Interviewer: The target, a DUF669 domain-containing protein, ends in a phenylalanine that rests against a 63-residue minibinder.

The target sequence is: MPKLDFSHIDDVQDFSPLPDGKYLCRVAEVEETRTHNDDEMWKLRFQVAEGPYLGRYIFDNMVFSDAAVKRVKLICSRLGLDVTGELDLLPQMLKNRVTRLTVETEEYEDDEGRSKRRNVVPYAGYENAGKAEKAPENLKEPSAF

The starting binder is: NKKEKIYTYEYELEYYDSEAGKTVTVTEETTNDFDNGTFVALEVDGINRLALVKSKILVKEEQ

The predicted pose of the binder on its target:
Amino acid sequence: MPKLDFSHIDDVQDFSPLPDGKYLCRVAEVEETRTHNDDEMWKLRFQVAEGPYLGRYIFDNMVFSDAAVKRVKLICSRLGLDVTGELDLLPQMLKNRVTRLTVETEEYEDDEGRSKRRNVVPYAGYENAGKAEKAPENLKEPSAF
Amino acid sequence: NKKEKIYTYEYELEYYDSEAGKTVTVTEETTNDFDNGTFVALEVDGINRLALVKSKILVKEEQ
Repeated sequence: MPKLDFSHIDDVQDFSPLPDGKYLCRVAEVEETRTHNDDEMWKLRFQVAEGPYLGRYIFDNMVFSDAAVKRVKLICSRLGLDVTGELDLLPQMLKNRVTRLTVETEEYEDDEGRSKRRNVVPYAGYENAGKAEKAPENLKEPSAF
Repeated sequence: NKKEKIYTYEYELEYYDSEAGKTVTVTEETTNDFDNGTFVALEVDGINRLALVKSKILVKEEQ
């Protein structure tokens, strides 16, 4: 039987989406980009911040167009920013803020026509962080203390 | 008999406490070596939480 040392080998990443539910998440990264129509867009990378799915990523976008600005206001408010007046919003103002995200599953076709599933955040799927809600169990962990 | 040195570090760790509705800081010791500015999994009252390493101090060296 071979002797194996897994200490320098990454875990196989779970490609299954997160179970539908609500997750306490932090904003891990904000990437500034633009839509096809040249509107400013921020790609938000969320990271699950507690429970058995700790460290898993969830993605969403904010688009800074007149048509989409209501959702920007909703997201900023649910991340704990003051949205009652003018706000000079910078990406660093979102980083490490917490929210409770609703996560659902959506089917799509990949480039090869195969049916795939991914997590999505519904339009109003942001809640101000508050009392913890236990996430579904998962035994994968990043680095433990 | 070759003996390895064992280092113990004291960490200041910051996480969001969803029960309290705020960010809290705790102090913990471990022989694990983490870098400042990284996130680690910290179990608090039976809940795994994502904690930011705010500071690191070497507090003990053993043979």

How do they meet?

Designer: That residue, target Phe145, is surrounded by binder Tyr11, Leu13, Glu28, Thr30, Phe34, Val40 and Leu42. The binder's fourth strand also makes backbone hydrogen bonds with target Ala49 and Gly51. Nothing here is assayed; every structure and effect on binding is a model's prediction. Each variant is compared with the reference, the best design so far.

Interviewer: Is the binder swap Glu43His, in the third strand, an upgrade?

Designer: Yes, a predicted upgrade, and it becomes the reference. Glutamate has no lasting contact, while the histidine variant makes a backbone hydrogen bond to target Ser143, which may help secure the target's tail.

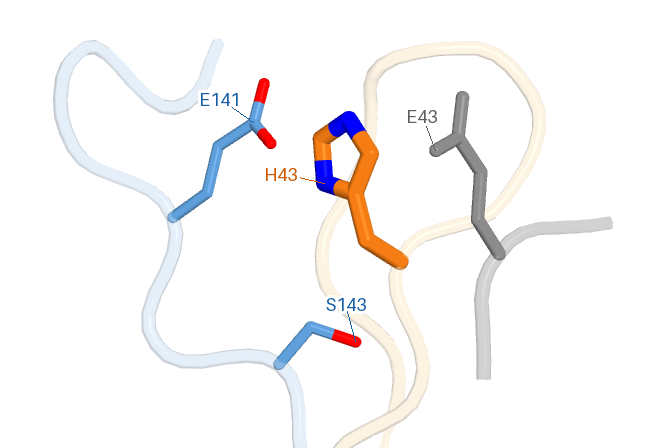
Glu43His near target Glu141 and Ser143, with the old side chain gray, the new one orange and target residues blue. Throughout, dashed lines are the polar contacts of just the one model drawn; some don't hold up in repeat predictions, and the text doesn't count them.

Interviewer: Would Asn48Lys, in the fourth strand, make a stronger or weaker binder?

Designer: Weaker, by prediction, so Asn48 stays. The backbone bond to target Gly51 survives, but packing shifts from target Asn138 to Leu54, and binder Tyr16 loses its hydrogen bond to target Gly130. The longer, charged side chain may suit the tail less well.

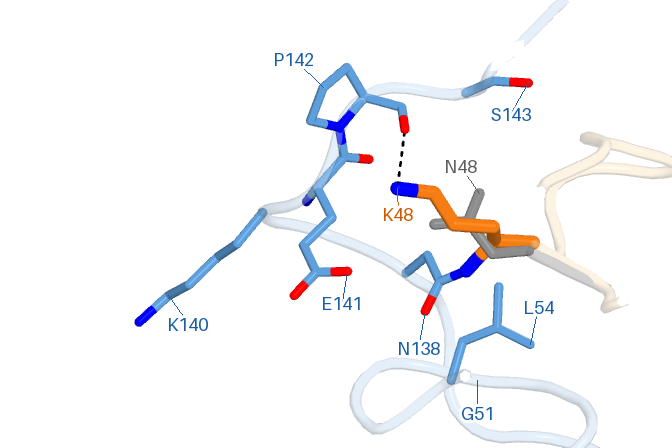
Asn48Lys with target Gly51, Leu54, Asn138 and Lys140.

Interviewer: Tell me whether Phe34His with Ala51Leu affects binding.

Designer: It seems to: predicted binding weakens sharply, and neither swap is kept. In the reference, loop residue Phe34 lies against target Ala144 and Phe145, while fourth-strand Ala51 has no regular partner. The variant cannot be placed reliably on the target, so contacts cannot tell us which swap is responsible.

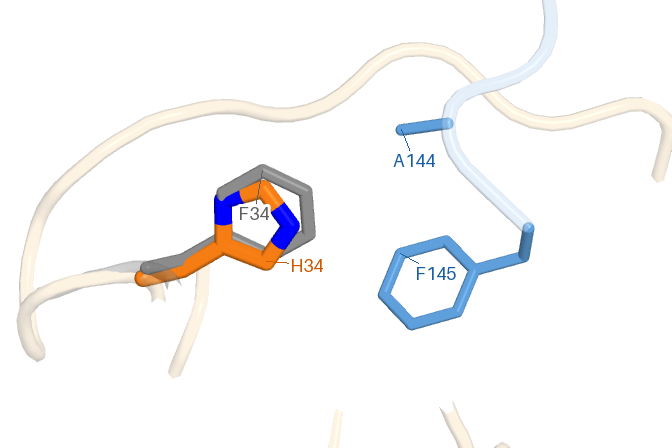
Phe34His, overlaid on the reference pose, with target Ala144 and Phe145.

Interviewer: Is Glu29Asn with Phe39Met an upgrade?

Designer: Yes, a computed upgrade, and both carry forward. Position 29, in the second strand, only grazes target Phe145 either way. In the third strand, Met39 keeps the old ring's contact with target Arg26 but not with Asn96. Binder Gly46 and Asn48 gain backbone hydrogen bonds to target Asn138. Those may explain the gain, though neither swap can be credited alone.

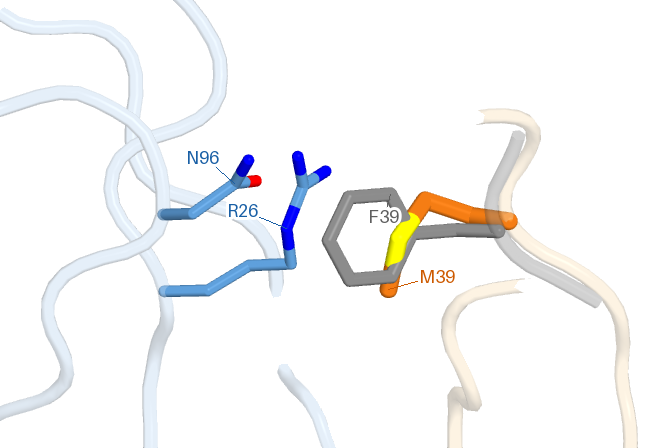
Phe39Met with target Arg26 and Asn96.

Interviewer: With Leu50Thr, would you call the binder stronger or weaker?

Designer: Much weaker in the model, so Leu50 remains. This fourth-strand leucine nestles against target Gln47, Ala49 and Leu54 while its backbone pairs with Ala49. With threonine, no dependable binding arrangement emerges. A shorter, more polar side chain probably cannot cover that patch.

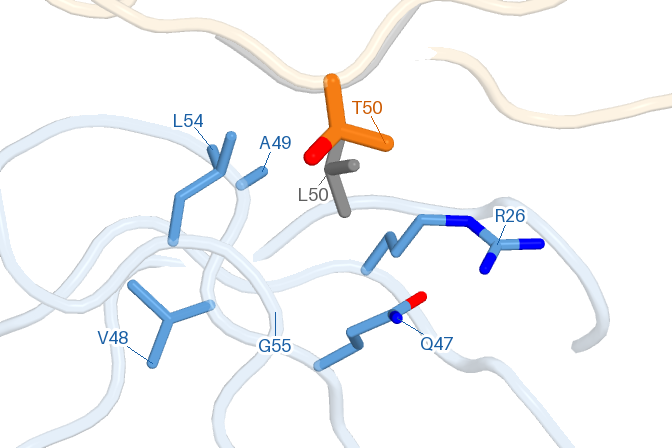
Leu50Thr, overlaid on the reference pose, with target Gln47, Ala49 and Leu54.

Interviewer: Do Ser18Thr, Asn29Asp and Leu42Phe together affect binding?

Designer: They seem to: modelled binding falls steeply, and the reference stands. Loop residue 18 keeps its hydrogen bond to target Glu50 and adds contact with Leu24. Position 29 still skims target Phe145, and third-strand position 42 still presses against it. Binder Glu19 even gains a salt bridge to target Lys134, so the contacts don't explain the loss.

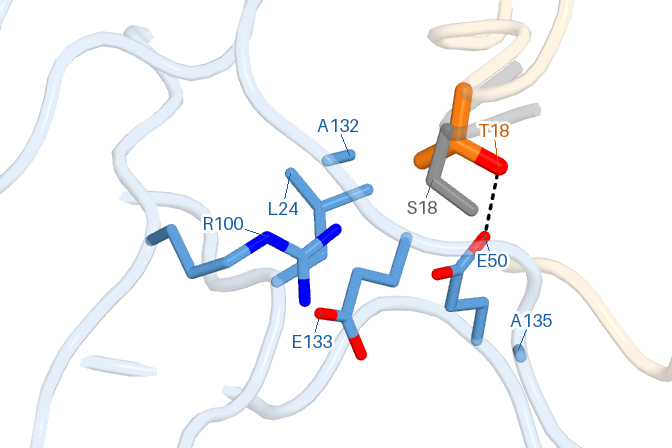
Ser18Thr with target Leu24, Glu50 and Ala132.

Interviewer: Is Ala41Pro with His43Pro an upgrade?

Designer: No, a predicted downgrade, and both are dropped. Ala41 touches target Ser143 and makes backbone hydrogen bonds with Ala144 and Phe145; Pro41 merely leans on Ala144. Position 43 trades packing against target Lys140 for a faint touch of Phe145. Proline lacks a backbone amide hydrogen and often distorts strands, so either swap could be at fault.

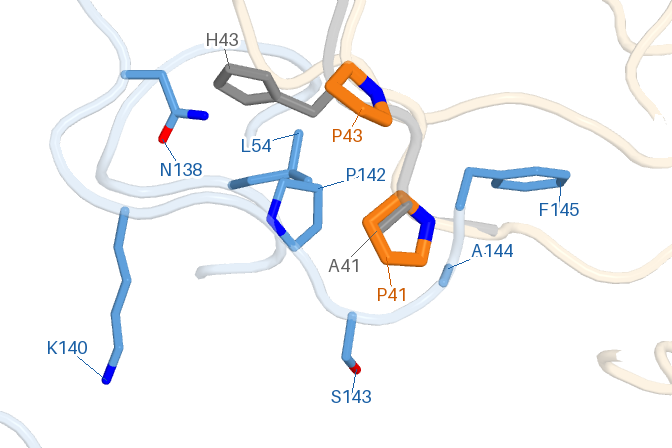
Ala41Pro and His43Pro with target Lys140, Ser143, Ala144 and Phe145.

Interviewer: Would Ser18Asp, Phe34Ile and Val40Asn give a stronger or weaker binder?

Designer: Far weaker, the model says, and none is kept. No trustworthy complex emerges, so I can only reason from the old contacts. Aspartate would put a negative charge beside target Glu50, serine's hydrogen-bond partner. The other swaps would make the surroundings of target Phe145 less aromatic and more polar. Any of these could contribute.

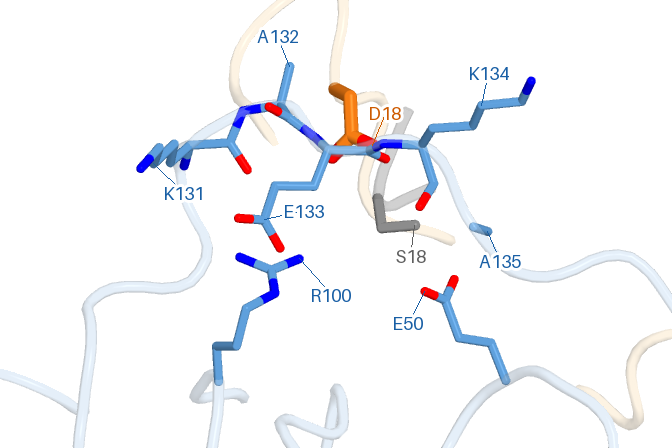
Ser18Asp, overlaid on the reference pose, with target Glu50, Arg100 and Ala132.

Interviewer: Tell me whether Ala41Gly with Asn48Asp changes binding.

Designer: It appears to: computed binding weakens greatly, so the reference holds. Gly41 keeps the backbone bond to target Ala144 but loses Ser143 and Phe145. Asp48 gains a salt bridge to target Lys140, yet both it and binder Gly46 let go of target Asn138. The new charge pair apparently cannot make up for a looser hold on the tail, though the swaps' effects aren't separable.

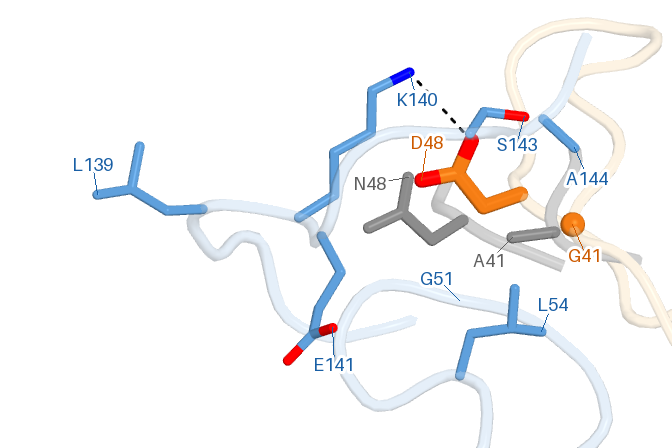
Asn48Asp and Ala41Gly with target Gly51, Lys140, Ser143 and Ala144.

Interviewer: Is Leu50Asp an upgrade?

Designer: No, a large predicted downgrade, and leucine stays. As with threonine, the model finds no convincing way to seat the binder. Both results suggest that the patch around target Gln47, Ala49 and Leu54 needs hydrophobic bulk, and burying a charge there would be costly.

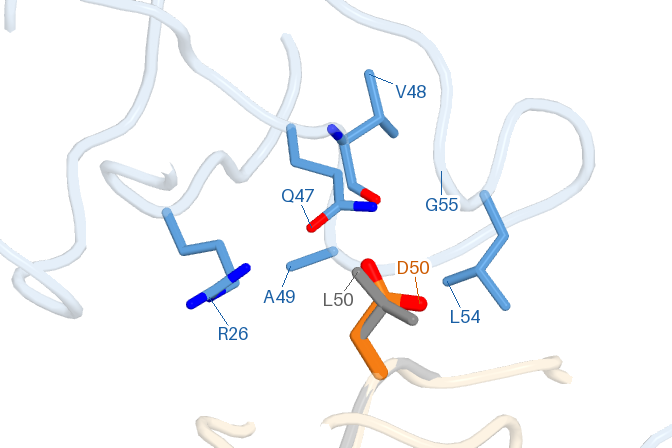
Leu50Asp, overlaid on the reference pose, with target Gln47, Ala49 and Leu54.

Interviewer: If Thr23Phe were made, in the second strand, would the result be stronger or weaker?

Designer: Stronger, as modelled, and it is the new reference. Threonine has no consistent contact, whereas the ring reaches target Val98, plausibly extending the hydrophobic cover that binder Tyr16 provides. Binder Glu14 also gains a salt bridge and a backbone hydrogen bond to target Arg26, and binder Leu52 meets target Asn96.

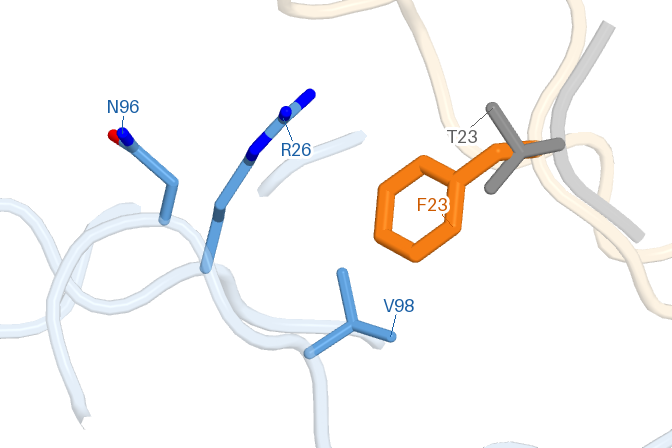
Thr23Phe with target Arg26, Asn96 and Val98.

Interviewer: Does combining Phe34His, Met39Phe and Ile57Lys affect binding?

Designer: It seems to: predicted binding improves, and all three join the reference. Met39 by now touches target Arg26 and Asn96; the broader phenylalanine keeps both and adds Val27 and Ala28. His34 loses target Ala144 but stays against Phe145, which binder Asn32 now engages too. Fourth-strand position 57 remains off the interface. No swap earns the credit alone, but with histidine tolerated here, Ala51Leu becomes the likelier culprit in the earlier pair.

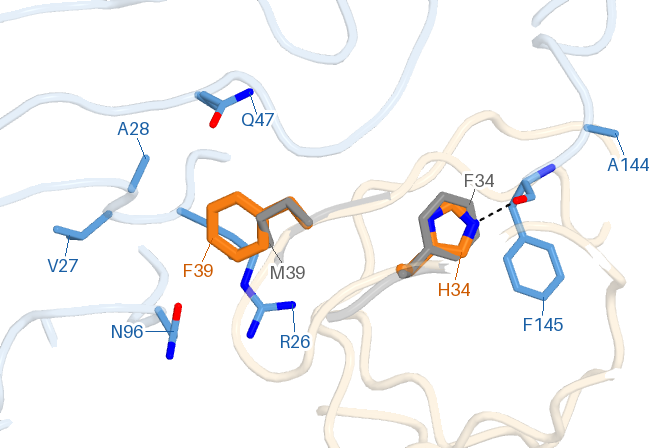
Met39Phe and Phe34His with target Arg26, Val27, Ala28, Asn96 and Phe145.

Interviewer: Is His43Asp an upgrade?

Designer: No, a severe downgrade in the prediction, so His43 stays. In the reference, histidine rests on target Glu141 and Pro142. Aspartate holds neither, and binder Ala41 also loses target Pro142. Repulsion from Glu141 is a plausible cause, consistent with the original glutamate also faring worse than histidine.

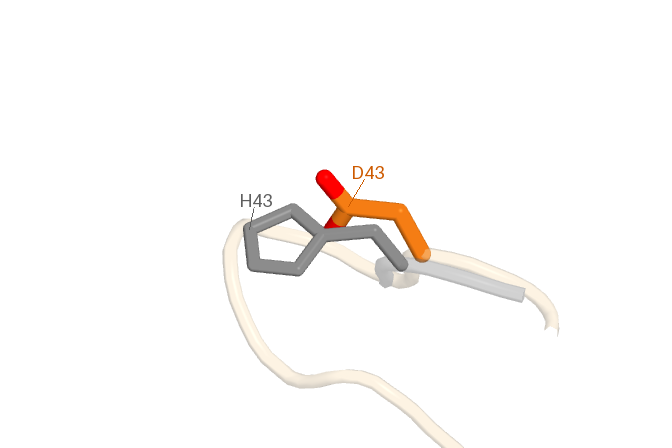
His43Asp, with the old binder overlaid on the new pose and no target residue near enough to draw.

Interviewer: Would Gly21Ala make the binder stronger or weaker?

Designer: Neither; expected binding is comparable, and the reference keeps glycine. This second-strand position goes from brushing target Gly130 and Lys131 to packing against Gly130. Meanwhile binder Glu19 loses target Ala135, and binder Asn48 loses a hydrogen bond to target Asn138. The gain and losses may cancel.

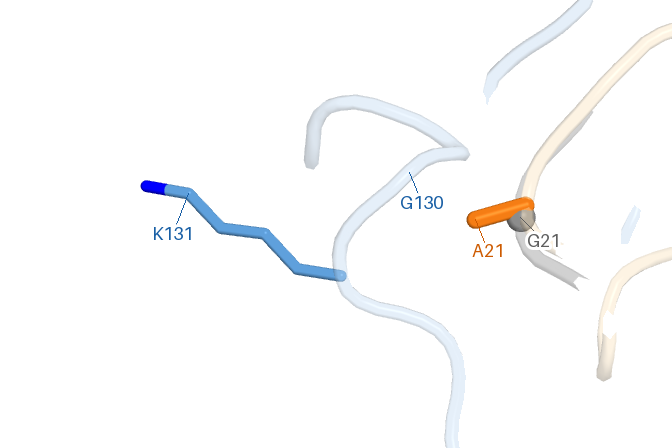
Gly21Ala with target Gly130 and Lys131.

Interviewer: Tell me whether Leu42Phe alone affects binding.

Designer: It seems to: predicted binding drops heavily, and Leu42 remains. Either side chain contacts target Phe145, and binder Ala41 gains backbone bonds to the tail. However, binder Glu14 loses its bonds to target Arg26, and binder Tyr16 its bond to target Gly130. The larger ring may crowd the pocket and shift the binder. This swap could also account for the loss in the earlier triple containing it.

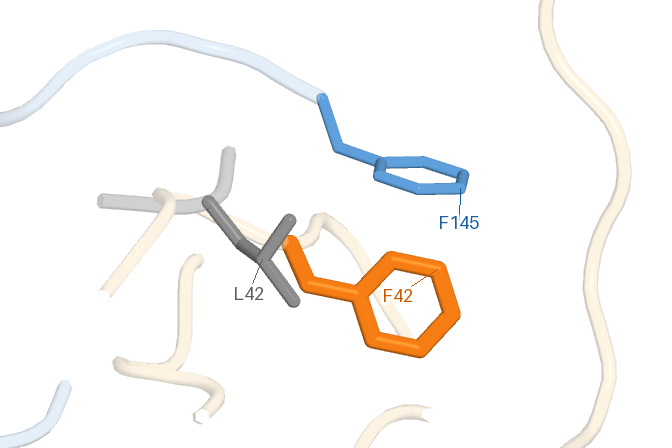
Leu42Phe with target Phe145.

Interviewer: Is Ala51Asp an upgrade?

Designer: No, a major computed downgrade, so alanine stays. Ala51 only just reaches target Arg26, and aspartate forms no salt bridge or other lasting contact. Binder Ser18 loses a backbone bond to target Glu50, and binder Glu19 parts from target Ala135. Taken with the Ala51Leu variant, this suggests the position has room only for something small.

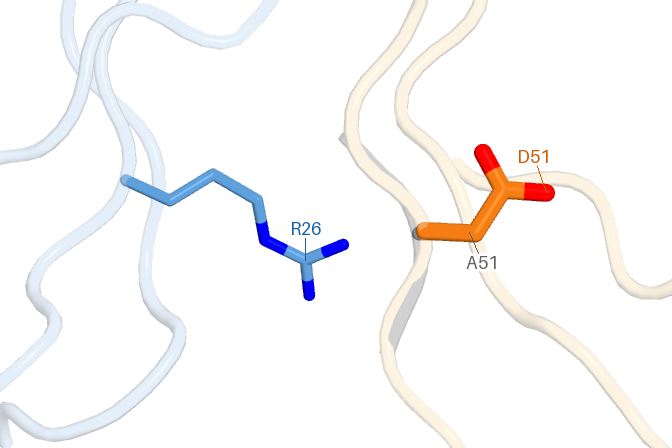
Ala51Asp with target Arg26.

Interviewer: With Ala41Asp, is the binder stronger or weaker?

Designer: Neither; it is predicted to bind about as before, and the reference is unchanged. Alanine now sits against target Pro142, while aspartate touches target Leu54 and Ser143 and hydrogen-bonds to the latter. Losses elsewhere, including binder His43's contact with target Glu141, may offset that bond.

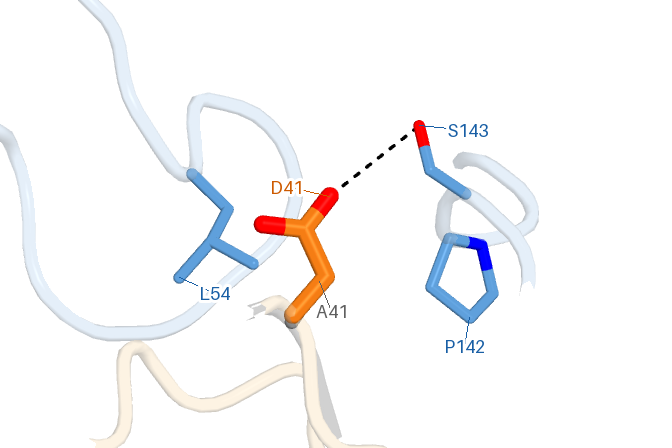
Ala41Asp with target Leu54, Pro142 and Ser143.

Interviewer: Which design comes out best overall?

Designer: The one carrying Thr23Phe, Glu29Asn, Phe34His, Glu43His and Ile57Lys, with position 39 back to phenylalanine. It is predicted to bind far better than the start, with a confidently modelled interface.

Its sequence is: NKKEKIYTYEYELEYYDSEAGKFVTVTENTTNDHDNGTFVALHVDGINRLALVKSKKLVKEEQ

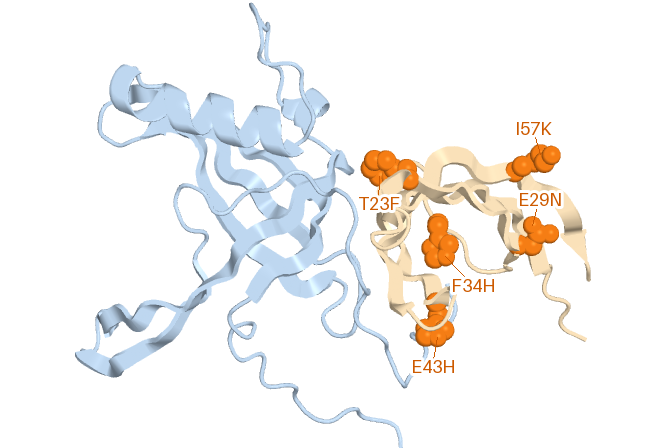
The whole final complex, with the target pale blue, the binder pale orange and side chains that differ from the start as orange spheres.

Interviewer: So what does this target want from a binder?

Designer: The predictions favor a largely hydrophobic pocket for target Phe145, lined by binder Tyr11, Leu13, Val40 and Leu42, with histidine acceptable at 34. They also favor nonpolar cover on the target's body: binder Leu50 against target Ala49 and Leu54, and binder Phe23 against target Val98. Binder Phe39 spreads over target Arg26 and its neighbors, although methionine is tolerated there.

Along the target's tail, the favored residues are polar: binder His43 beside target Glu141 and Pro142, and binder Asn48 linking target Gly51 and Asn138. In the best design, binder Glu14 and Arg49 also form salt bridges with target Arg26 and Glu50, respectively.

On the binder, the predictions argue against short polar residues at 50, acids at 43, lysine at 48, phenylalanine at 42 and aspartate, or probably anything bulky, at 51. With less certainty, because those swaps come in combinations, they discourage proline or glycine in the third strand and a polar residue at 40.